Scientist: The target is the flagellar FliJ protein from Ascidiaceihabitans.

Its sequence is: MKNLEDLNALTQMKYQKEQQVLQVFLKREEKLRDDLAELRQQEEDGRSLGFDDANASKALGSDVLWAKWLSKARNALNYELAQVMVQKEAHLQRVRQAYGKVLVSDTLSASHKAQISSKRQKRNLENVLEHFKFRQI

The starting minibinder is: DLRRLARSIRRAARFALRIAGSPEDIRDFIRAFKARFLSILRSIAERHGGGSRERRREVRRLRRAVERLARDLERRLR

The predicted pose of the binder on its target:
């Protein structure tokens, strides 16, 4: 009896823990996508500054260094995003498995409670009937 | 437009601090950052050589801001 309740509590705790781990990767993915969006904005700003005549300063070392930095940053962010997405998928599967165990454990606990309640109702009825047998003498 | 340039300078510096993974990344950024924004400011000064006193003062202020941000980033490497 108590072991089923303990098992149910353990499956709930495991599910919550796996959800917390998955949340780490979801937040990291969101951050990386935000960083990539900001990087795209940095690239667009370089092209769209109205008096930004970096084009007029002509083609030179400053533009090359800036483009190299942006490209290096983009590559690093994309690489990390790919790794995070793999981890996210693996942990999503762990969450699904943990949730499945919660559902089984809840079903077993509910079935056990129903059996105990039914047995108690039967026992109470038997006690009532025994009480009336003694009154009949 | 100089307001837009000032915002771009600040955004780039904040972004680099957020994503830099190593001291080498920060050094690479500082070099590219100074080269990019000091070149833009130099080009603006040359095109508006006889421009208003207020515009020249604003360009100098932005140049100092770029140099200050670069020094601040260099201090963080130590």
């Amino acid at each position: 009896m108590k072991n089923l309740e303990d098992l149910n509590a353990l499956t709930q705790m495991k599910y919550q823990k796996e959800q917390q781990v998955l949340q780490v990767f979801l937040k990291r993915e969101e951050k990386l996508r935000d960083d990539l969006a900001e990087l795209r904005q940095q690239e667009e700003d370089g092209r769209s500054l109205g008096f930004d005549d970096a084009n007029a300063s002509k083609a030179l070392g400053s533009d090359v260094l800036w483009a190299k930095w942006l490209s290096k940053a983009r590559n690093a962010l994309n690489y990390e995003l790919a790794q995070v997405m793999v981890q996210k998928e693996a942990h999503l599967q762990r969450v699904r498995q943990a949730y499945g165990k919660v559902l089984v454990s809840d079903t077993l606990s509910a079935s056990h409670k129903a059996q105990i309640s039914s047995k108690r109702q039967k026992r109470n009825l038997e006690n009532v009937l025994e009480h009336f047998k003694f009154r009949q003498i | 437009d100089l307001r837009r340039l000032a915002r771009s300078i600040r955004r780039a510096a904040r972004f680099a601090l957020r994503i830099a993974g190593s001291p080498e990344d920060i050094r690479d950024f500082i070099r590219a950052f100074k080269a990019r924004f000091l070149s833009i400011l130099r080009s603006i000064a040359e095109r508006h050589g006889g421009g208003s006193r207020e515009r020249r003062r604003e360009v100098r202020r932005l140049r100092r801001a770029v140099e200050r941000l670069a020094r601040d980033l260099e201090r963080r490497l130590r």

The structures and binding outcomes here are all computed predictions, with no measurements behind them.

In the first trial, would the binder edits L5M and R11H strengthen its grip on the target?

Colleague: No, they weaken the predicted grip. In the binder's first helix, R11 forms salt bridges with target E38 and D45 and rests against Q41, while binder L5 only grazes target L49 and F51. Histidine is shorter and mostly neutral, so lost charge pairing is a plausible cause. However, the variant cannot be placed reliably on the target, and the two edits are not separated. The starting sequence remains the working design.

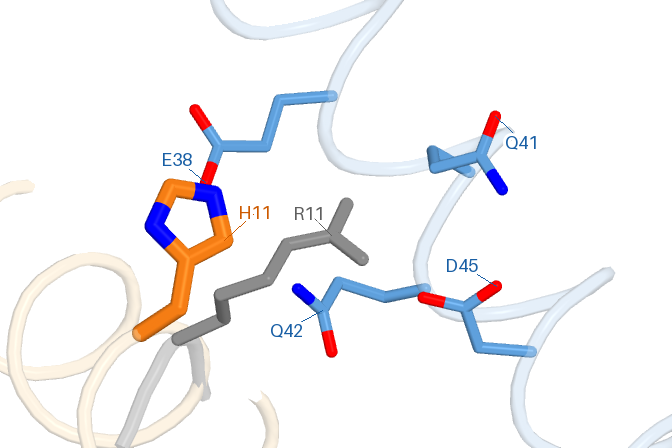
Binder edit R11H is shown with the old side chain in gray, the new one in orange, and target E38, Q41, Q42 and D45 in blue. Each close-up shows one of several predicted models, with close polar atoms joined by dashes; the discussion ignores those that don't recur across predictions.

Scientist: What do L5M, R36N and R47P together do to complex formation?

Colleague: Complex formation is predicted to be disfavoured. In the binder's second helix, R36 pairs with target D52 and D63, hydrogen-bonds to the G46 backbone and leans on W66. Binder R47 touches target D53. Asparagine lacks arginine's reach and charge, and proline can disrupt a helix. Either might hurt, but there is no dependable model of this complex to check.

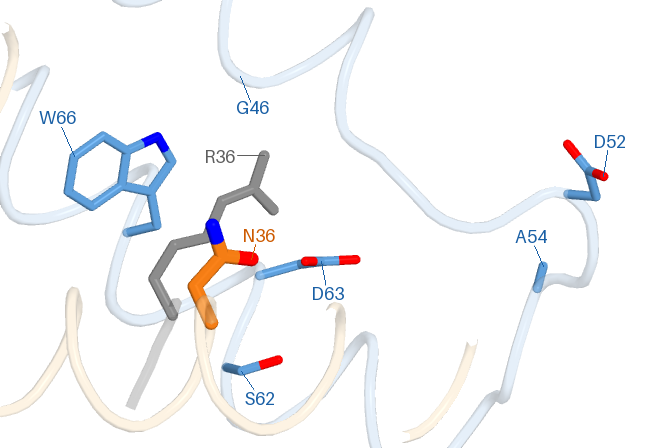
Binder edit R36N is shown with target G46, D52, A54, S62, D63 and W66.

Scientist: I'm tempted to drop G21K. Would that mean missing a better binder?

Colleague: Yes, keep it; it is predicted to bind better. Binder G21 sits in a loop and has no lasting contact with the target. Lysine reaches target E80 and forms a salt bridge, probably anchoring the loop. A backbone hydrogen bond also appears between binder R11 and target Q42. G21K joins the working design.

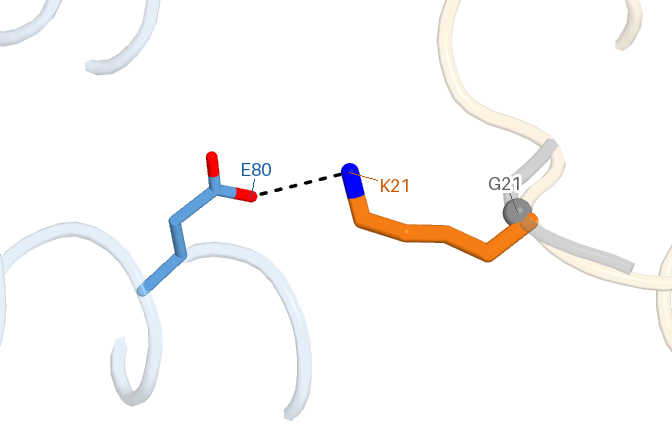
Binder edit G21K is shown with target E80.

Scientist: Is a variant with R31P, R53P and L69I expected to keep, gain or lose binding?

Colleague: It is expected to gain binding, so all three carry forward. Binder position 31 only brushes target L65 before and after, and positions 53 and 69, in the binder's third helix, make no stable target contact. Binder S39 gains a hydrogen bond to target S62, while the backbone hydrogen bonds linking binder R11 to target Q42 and binder R36 to target G46 disappear. These contacts don't explain the gain.

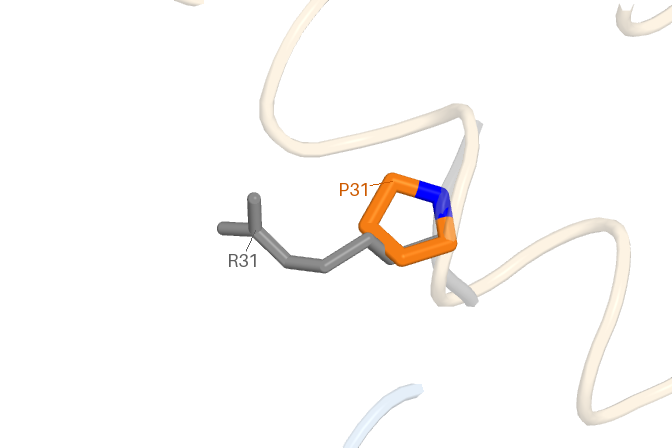
Binder edit R31P is shown with no target residue near enough to draw.

Scientist: Do L5W, R11Q and R36A undermine what the working design already does well?

Colleague: Yes, predicted binding falls. Binder W5 adds target L49 to an existing F51 contact, and binder A36 sits against target F51 and W66. But binder position 11 gives up its salt bridges to target E38 and D45, and position 36 its bridge to target D63. Removing positive charges from this acidic surface probably outweighs the added packing, even though binder R18 picks up target E38.

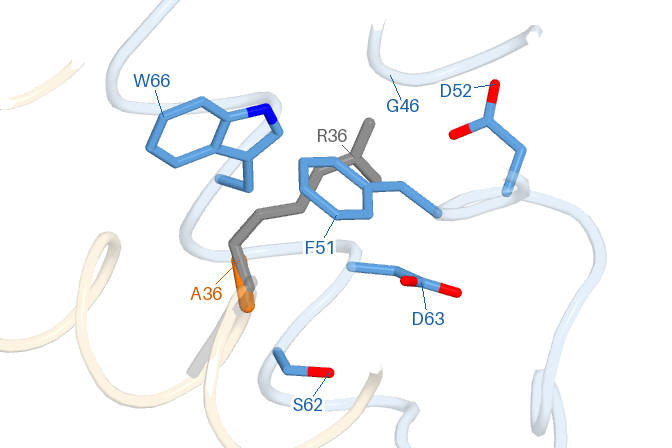
Binder edit R36A is shown with target G46, F51, D52, S62, D63 and W66.

Scientist: Would A16R strengthen how the binder grips the target?

Colleague: No, the modelled grip is far weaker. A16, in the binder's first helix, lies against target W69, and arginine still touches that ring, so the contacts alone don't account for the drop. My inference is that a spot suited to a methyl group cannot comfortably hold a long, charged side chain.

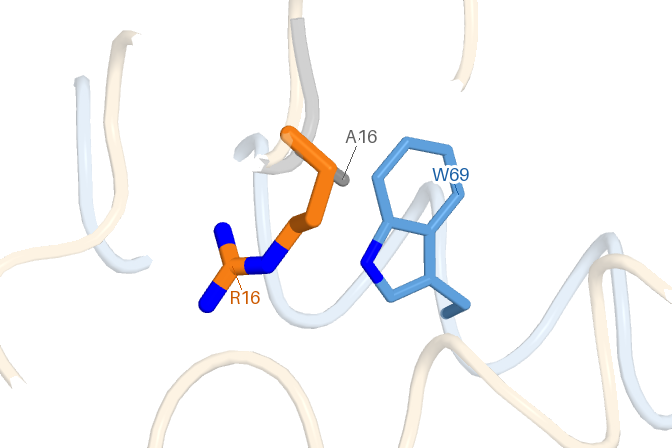
Binder edit A16R is shown with target W69.

Scientist: Predict the effect of F15N, D25F and A32R on complex formation.

Colleague: It is predicted to be disfavoured. The ring of binder F15 spreads over target D35, E38, L39 and W69; asparagine instead hydrogen-bonds to target Q42 and the E38 backbone. Binder D25 hardly reaches target W69, whereas F25 makes a backbone hydrogen bond with it and meets target K72, A73 and A76. Binder A32 nestles against target L65 and W66; arginine bonds to the L65 backbone and trades W66 for W69. The new contacts may not repay the lost nonpolar packing.

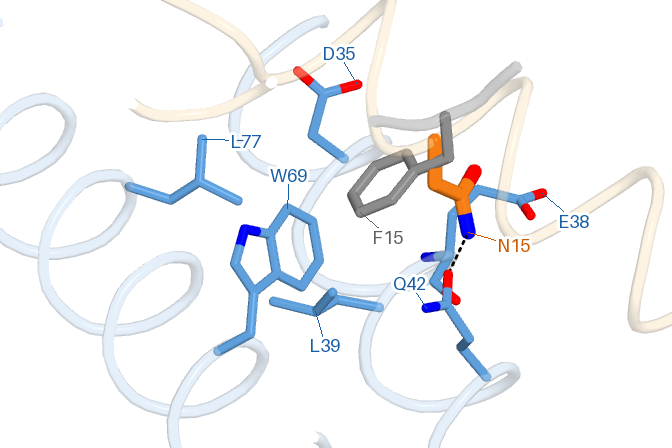
Binder edit F15N is shown with target D35, E38, L39, Q42, W69 and L77.

Scientist: If I skip the trial with F15M, R18N and A32W, do I miss a better binder?

Colleague: No, drop it; predicted binding declines. Binder M15 still packs broadly, against target E38, L39, Q42, W69 and L70. But R18N removes a salt bridge to target D35, and binder W32 lies on target L65 and W69, leaving W66. The missing charge pair or the bulk at binder position 32 could be responsible; this trial cannot tell them apart.

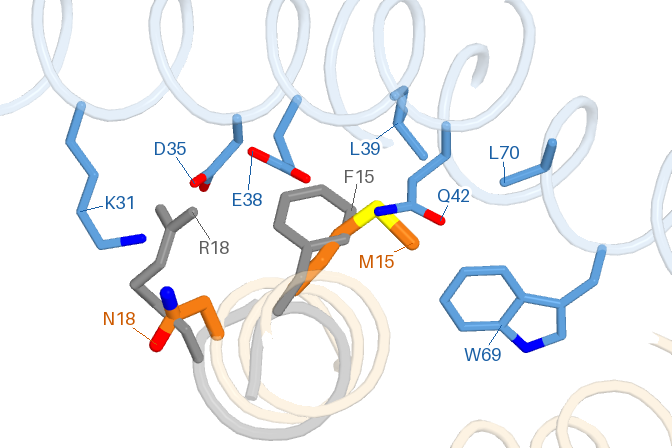
Binder edits F15M and R18N are shown with target K31, D35, E38, L39, Q42, W69 and L70.

Scientist: Should I expect A12M with F29N to keep, gain or lose binding?

Colleague: Expect a large loss. Binder F29 packs against target W66 and W69, while binder A12 just skims target Q42 and W66. A small polar asparagine would cover those tryptophans poorly, and methionine might crowd the space beside them. Both are inferences, since no trustworthy bound arrangement emerges.

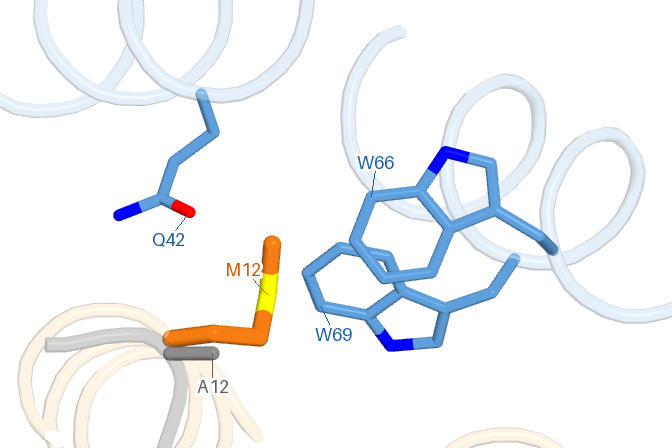
Binder edit A12M is shown with target Q42, W66 and W69.

Scientist: Do A35Q and R47W undermine the working design?

Colleague: No, the variant keeps pace in the predictions. Binder position 35 moves from target S62 to L65, hydrogen-bonding to its backbone. Binder W47 reaches target D53 and N55, where arginine now has no steady partner. Binder I40 also meets target L60, but binder S39 loses its bond to target S62. The changes seem to balance, and neither edit is kept.

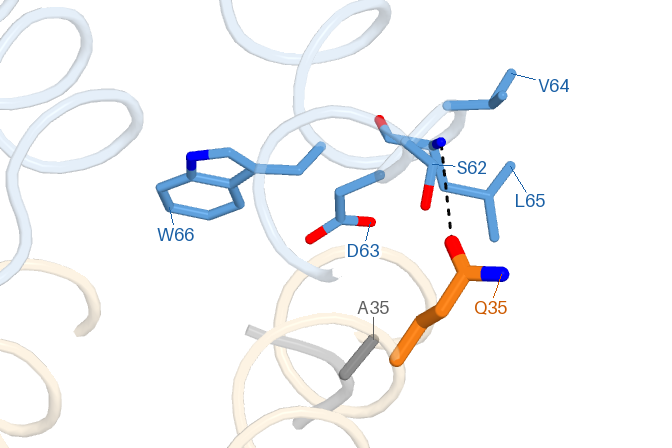
Binder edit A35Q is shown with target S62, D63, V64, L65 and W66.

Scientist: Would R11K tighten the grip?

Colleague: No, predicted binding stays roughly where it is. Lysine keeps the salt bridge to target D45 but lets go of E38 and Q41. That suggests a positive charge at binder position 11 matters more than arginine's wider set of contacts. The working design retains R11.

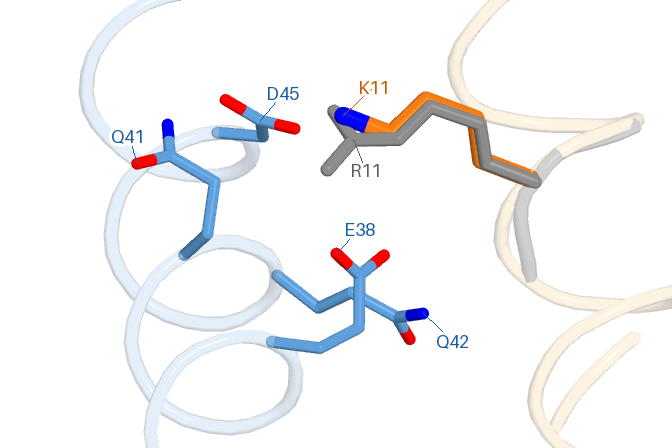
Binder edit R11K is shown with target E38, Q41, Q42 and D45.

Scientist: How do F15L and R36H affect complex formation?

Colleague: It is predicted to be favoured, and both enter the working design. Binder L15 keeps the packing on target D35, E38 and L39 while releasing W69. Binder H36 replaces the salt bridge to target D63 with hydrogen bonds to D63 and W66, packing against both. Along the binder's first helix, R4 gains a salt bridge to target D45, L5 meets target L49, and S8 gains a backbone hydrogen bond with target Q42, although binder S39 loses target S62. The more compact side chains may let the helices seat better, but neither edit can take the credit alone.

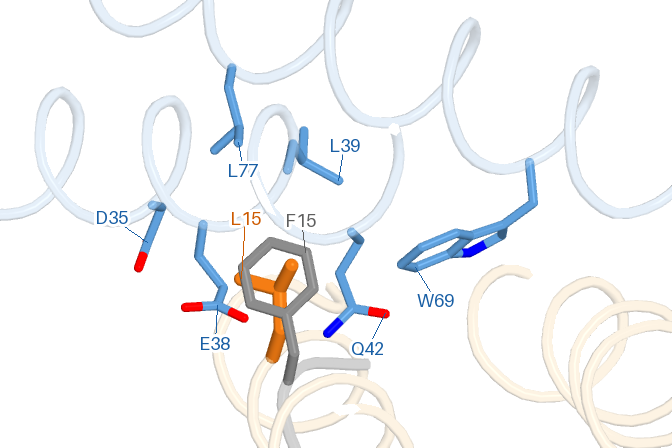
Binder edit F15L is shown with target D35, E38, L39, Q42, W69 and L77.

Scientist: Would leaving out F37N mean missing a better binder?

Colleague: No, it is predicted to bind about the same, so binder F37 stays. Its ring touches target W66, and asparagine loses that contact. Binder R47 meanwhile gains a salt bridge to target D52. Either that compensates, or this ring contributes little.

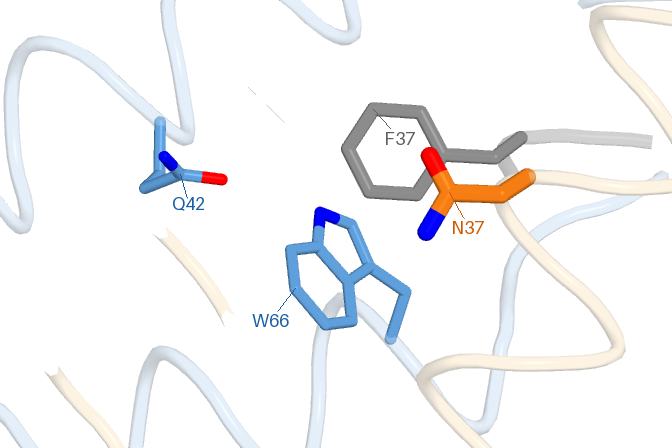
Binder edit F37N is shown with target Q42 and W66.

Scientist: Is the variant with A35K and R47T likely to keep, gain or lose binding?

Colleague: It is expected to keep it. Binder K35 reaches target S62, which alanine no longer contacts. Binder R47 only skirts target L49, F51 and D52, and threonine is similarly loose beside D53. Both positions look peripheral, and neither edit carries forward.

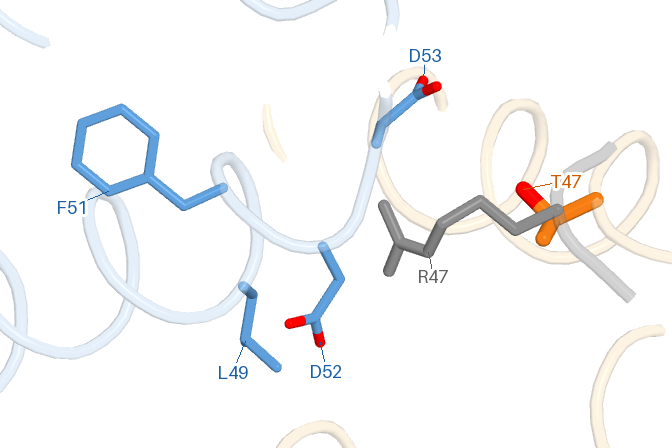
Binder edit R47T is shown with target L49, F51, D52 and D53.

Scientist: Do A12G, D28K and A32F undercut what the working design does well?

Colleague: Yes, predicted binding is far worse. D28K breaks a salt bridge with target K72 and puts a like charge in its place. Binder F32 contacts target L65 and W69, losing alanine's fit against W66. Binder G12 gives up a faint touch on target W66, and glycine tends to loosen helices. Any of the three could contribute.

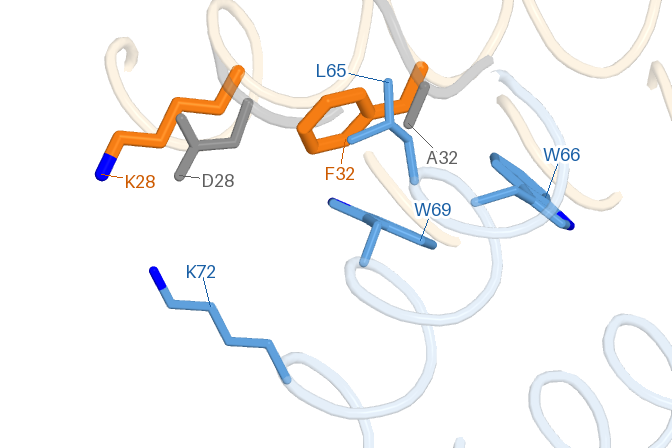
Binder edits A32F and D28K are shown with target L65, W66, W69 and K72.

Scientist: Would R18K with A35K strengthen the binder's hold?

Colleague: No, computed binding hardly moves, and neither is adopted. Like arginine, binder K18 pairs with target D35 and rests against K31, so either positive side chain seems to serve. Binder K35 touches target L65 and binder R47 pairs with target D52, with no evident benefit.

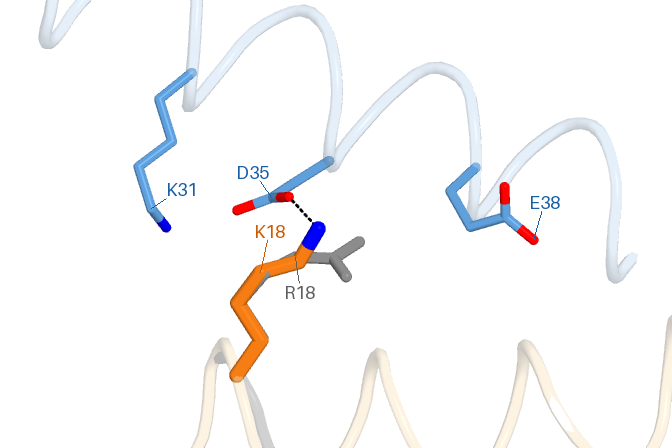
Binder edit R18K is shown with target K31, D35 and E38.

Scientist: What is the prediction for complex formation with L15Y?

Colleague: It is predicted to be disfavoured. Tyrosine keeps leucine's partners, adds target Q42 and W69, and hydrogen-bonds to the target D35 backbone. Binder R11 and H36 also gain contacts, but binder S8 loses its hydrogen bonds with target Q42 and its packing on D45. The larger ring may shift the first helix at the expense of that close fit. Binder L15 stays.

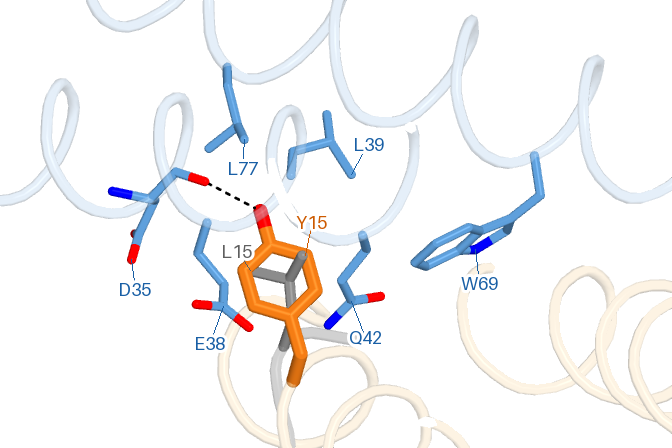
Binder edit L15Y is shown with target D35, E38, L39, Q42, W69 and L77.

Scientist: Suppose I drop L5V, S43N and L77I. Am I missing a better binder?

Colleague: No, predicted binding is about the same, so the working design is unchanged. Binder V5 touches target L49 as leucine does, and binder N43 settles against target F51, which serine only grazes. Binder position 77 has no steady target contact either way. Binder S8 loses its packing on target D45, perhaps offsetting any gain.

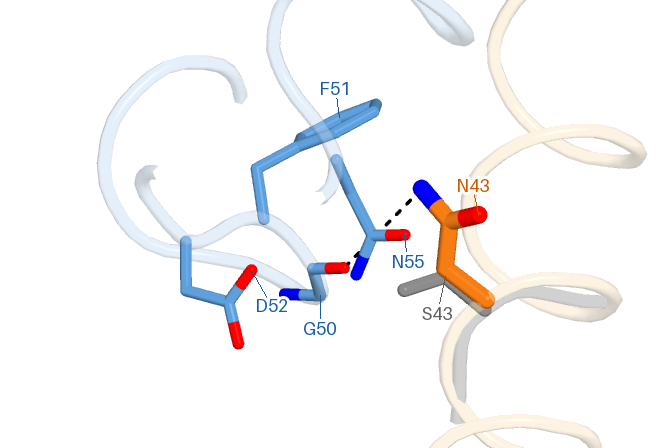
Binder edit S43N is shown with target G50, F51, D52 and N55.

Scientist: Which design comes out best overall?

Colleague: The one carrying F15L, G21K, R31P, R36H, R53P and L69I. It is predicted to bind far better than the start, and its interface is modelled with confidence.

Its sequence is: DLRRLARSIRRAARLALRIAKSPEDIRDFIPAFKAHFLSILRSIAERHGGGSPERRREVRRLRRAVERIARDLERRLR

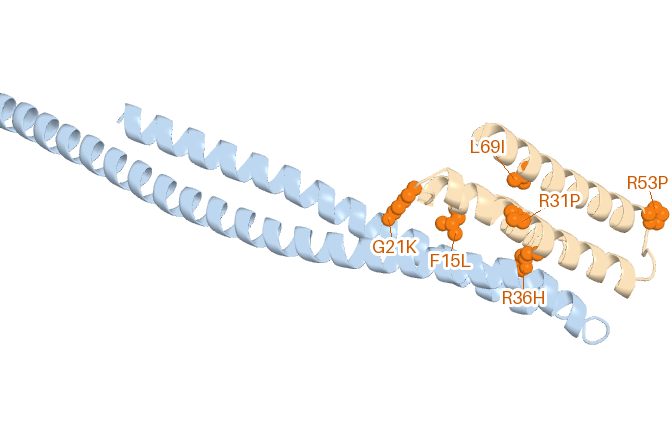
The whole final complex is shown with the target in pale blue, the binder in pale orange, and side chains that differ from the start as orange spheres.

Scientist: So what does this target want from a binder?

Colleague: The predictions favour a snug nonpolar fit around target L65, W66 and W69, supplied by the binder's aromatic F29 and small A16 and A32. They also favour binder L15, against target L39, together with H36, which hydrogen-bonds to target D63 and W66.

Around that core, they favour complementary charges: binder R4, R11, R18 and K21 meet target D45, E38, D35 and E80 respectively, and binder D28 meets target K72. Lysine also serves at binder positions 11 and 18. Binder S8 adds hydrogen bonds to target Q42 and D45, while binder positions 35, 37, 43 and 47 tolerate some change.

On the binder, the predictions argue most directly against arginine at 16 and tyrosine at 15. Bulk at 32, a polar residue at 29, charge reversal at 28 and loss of charge at 11 or 18 also look unfavourable, though that evidence comes from combined edits. Throughout, they favour preserving close fit and charge pairing over simply adding contacts.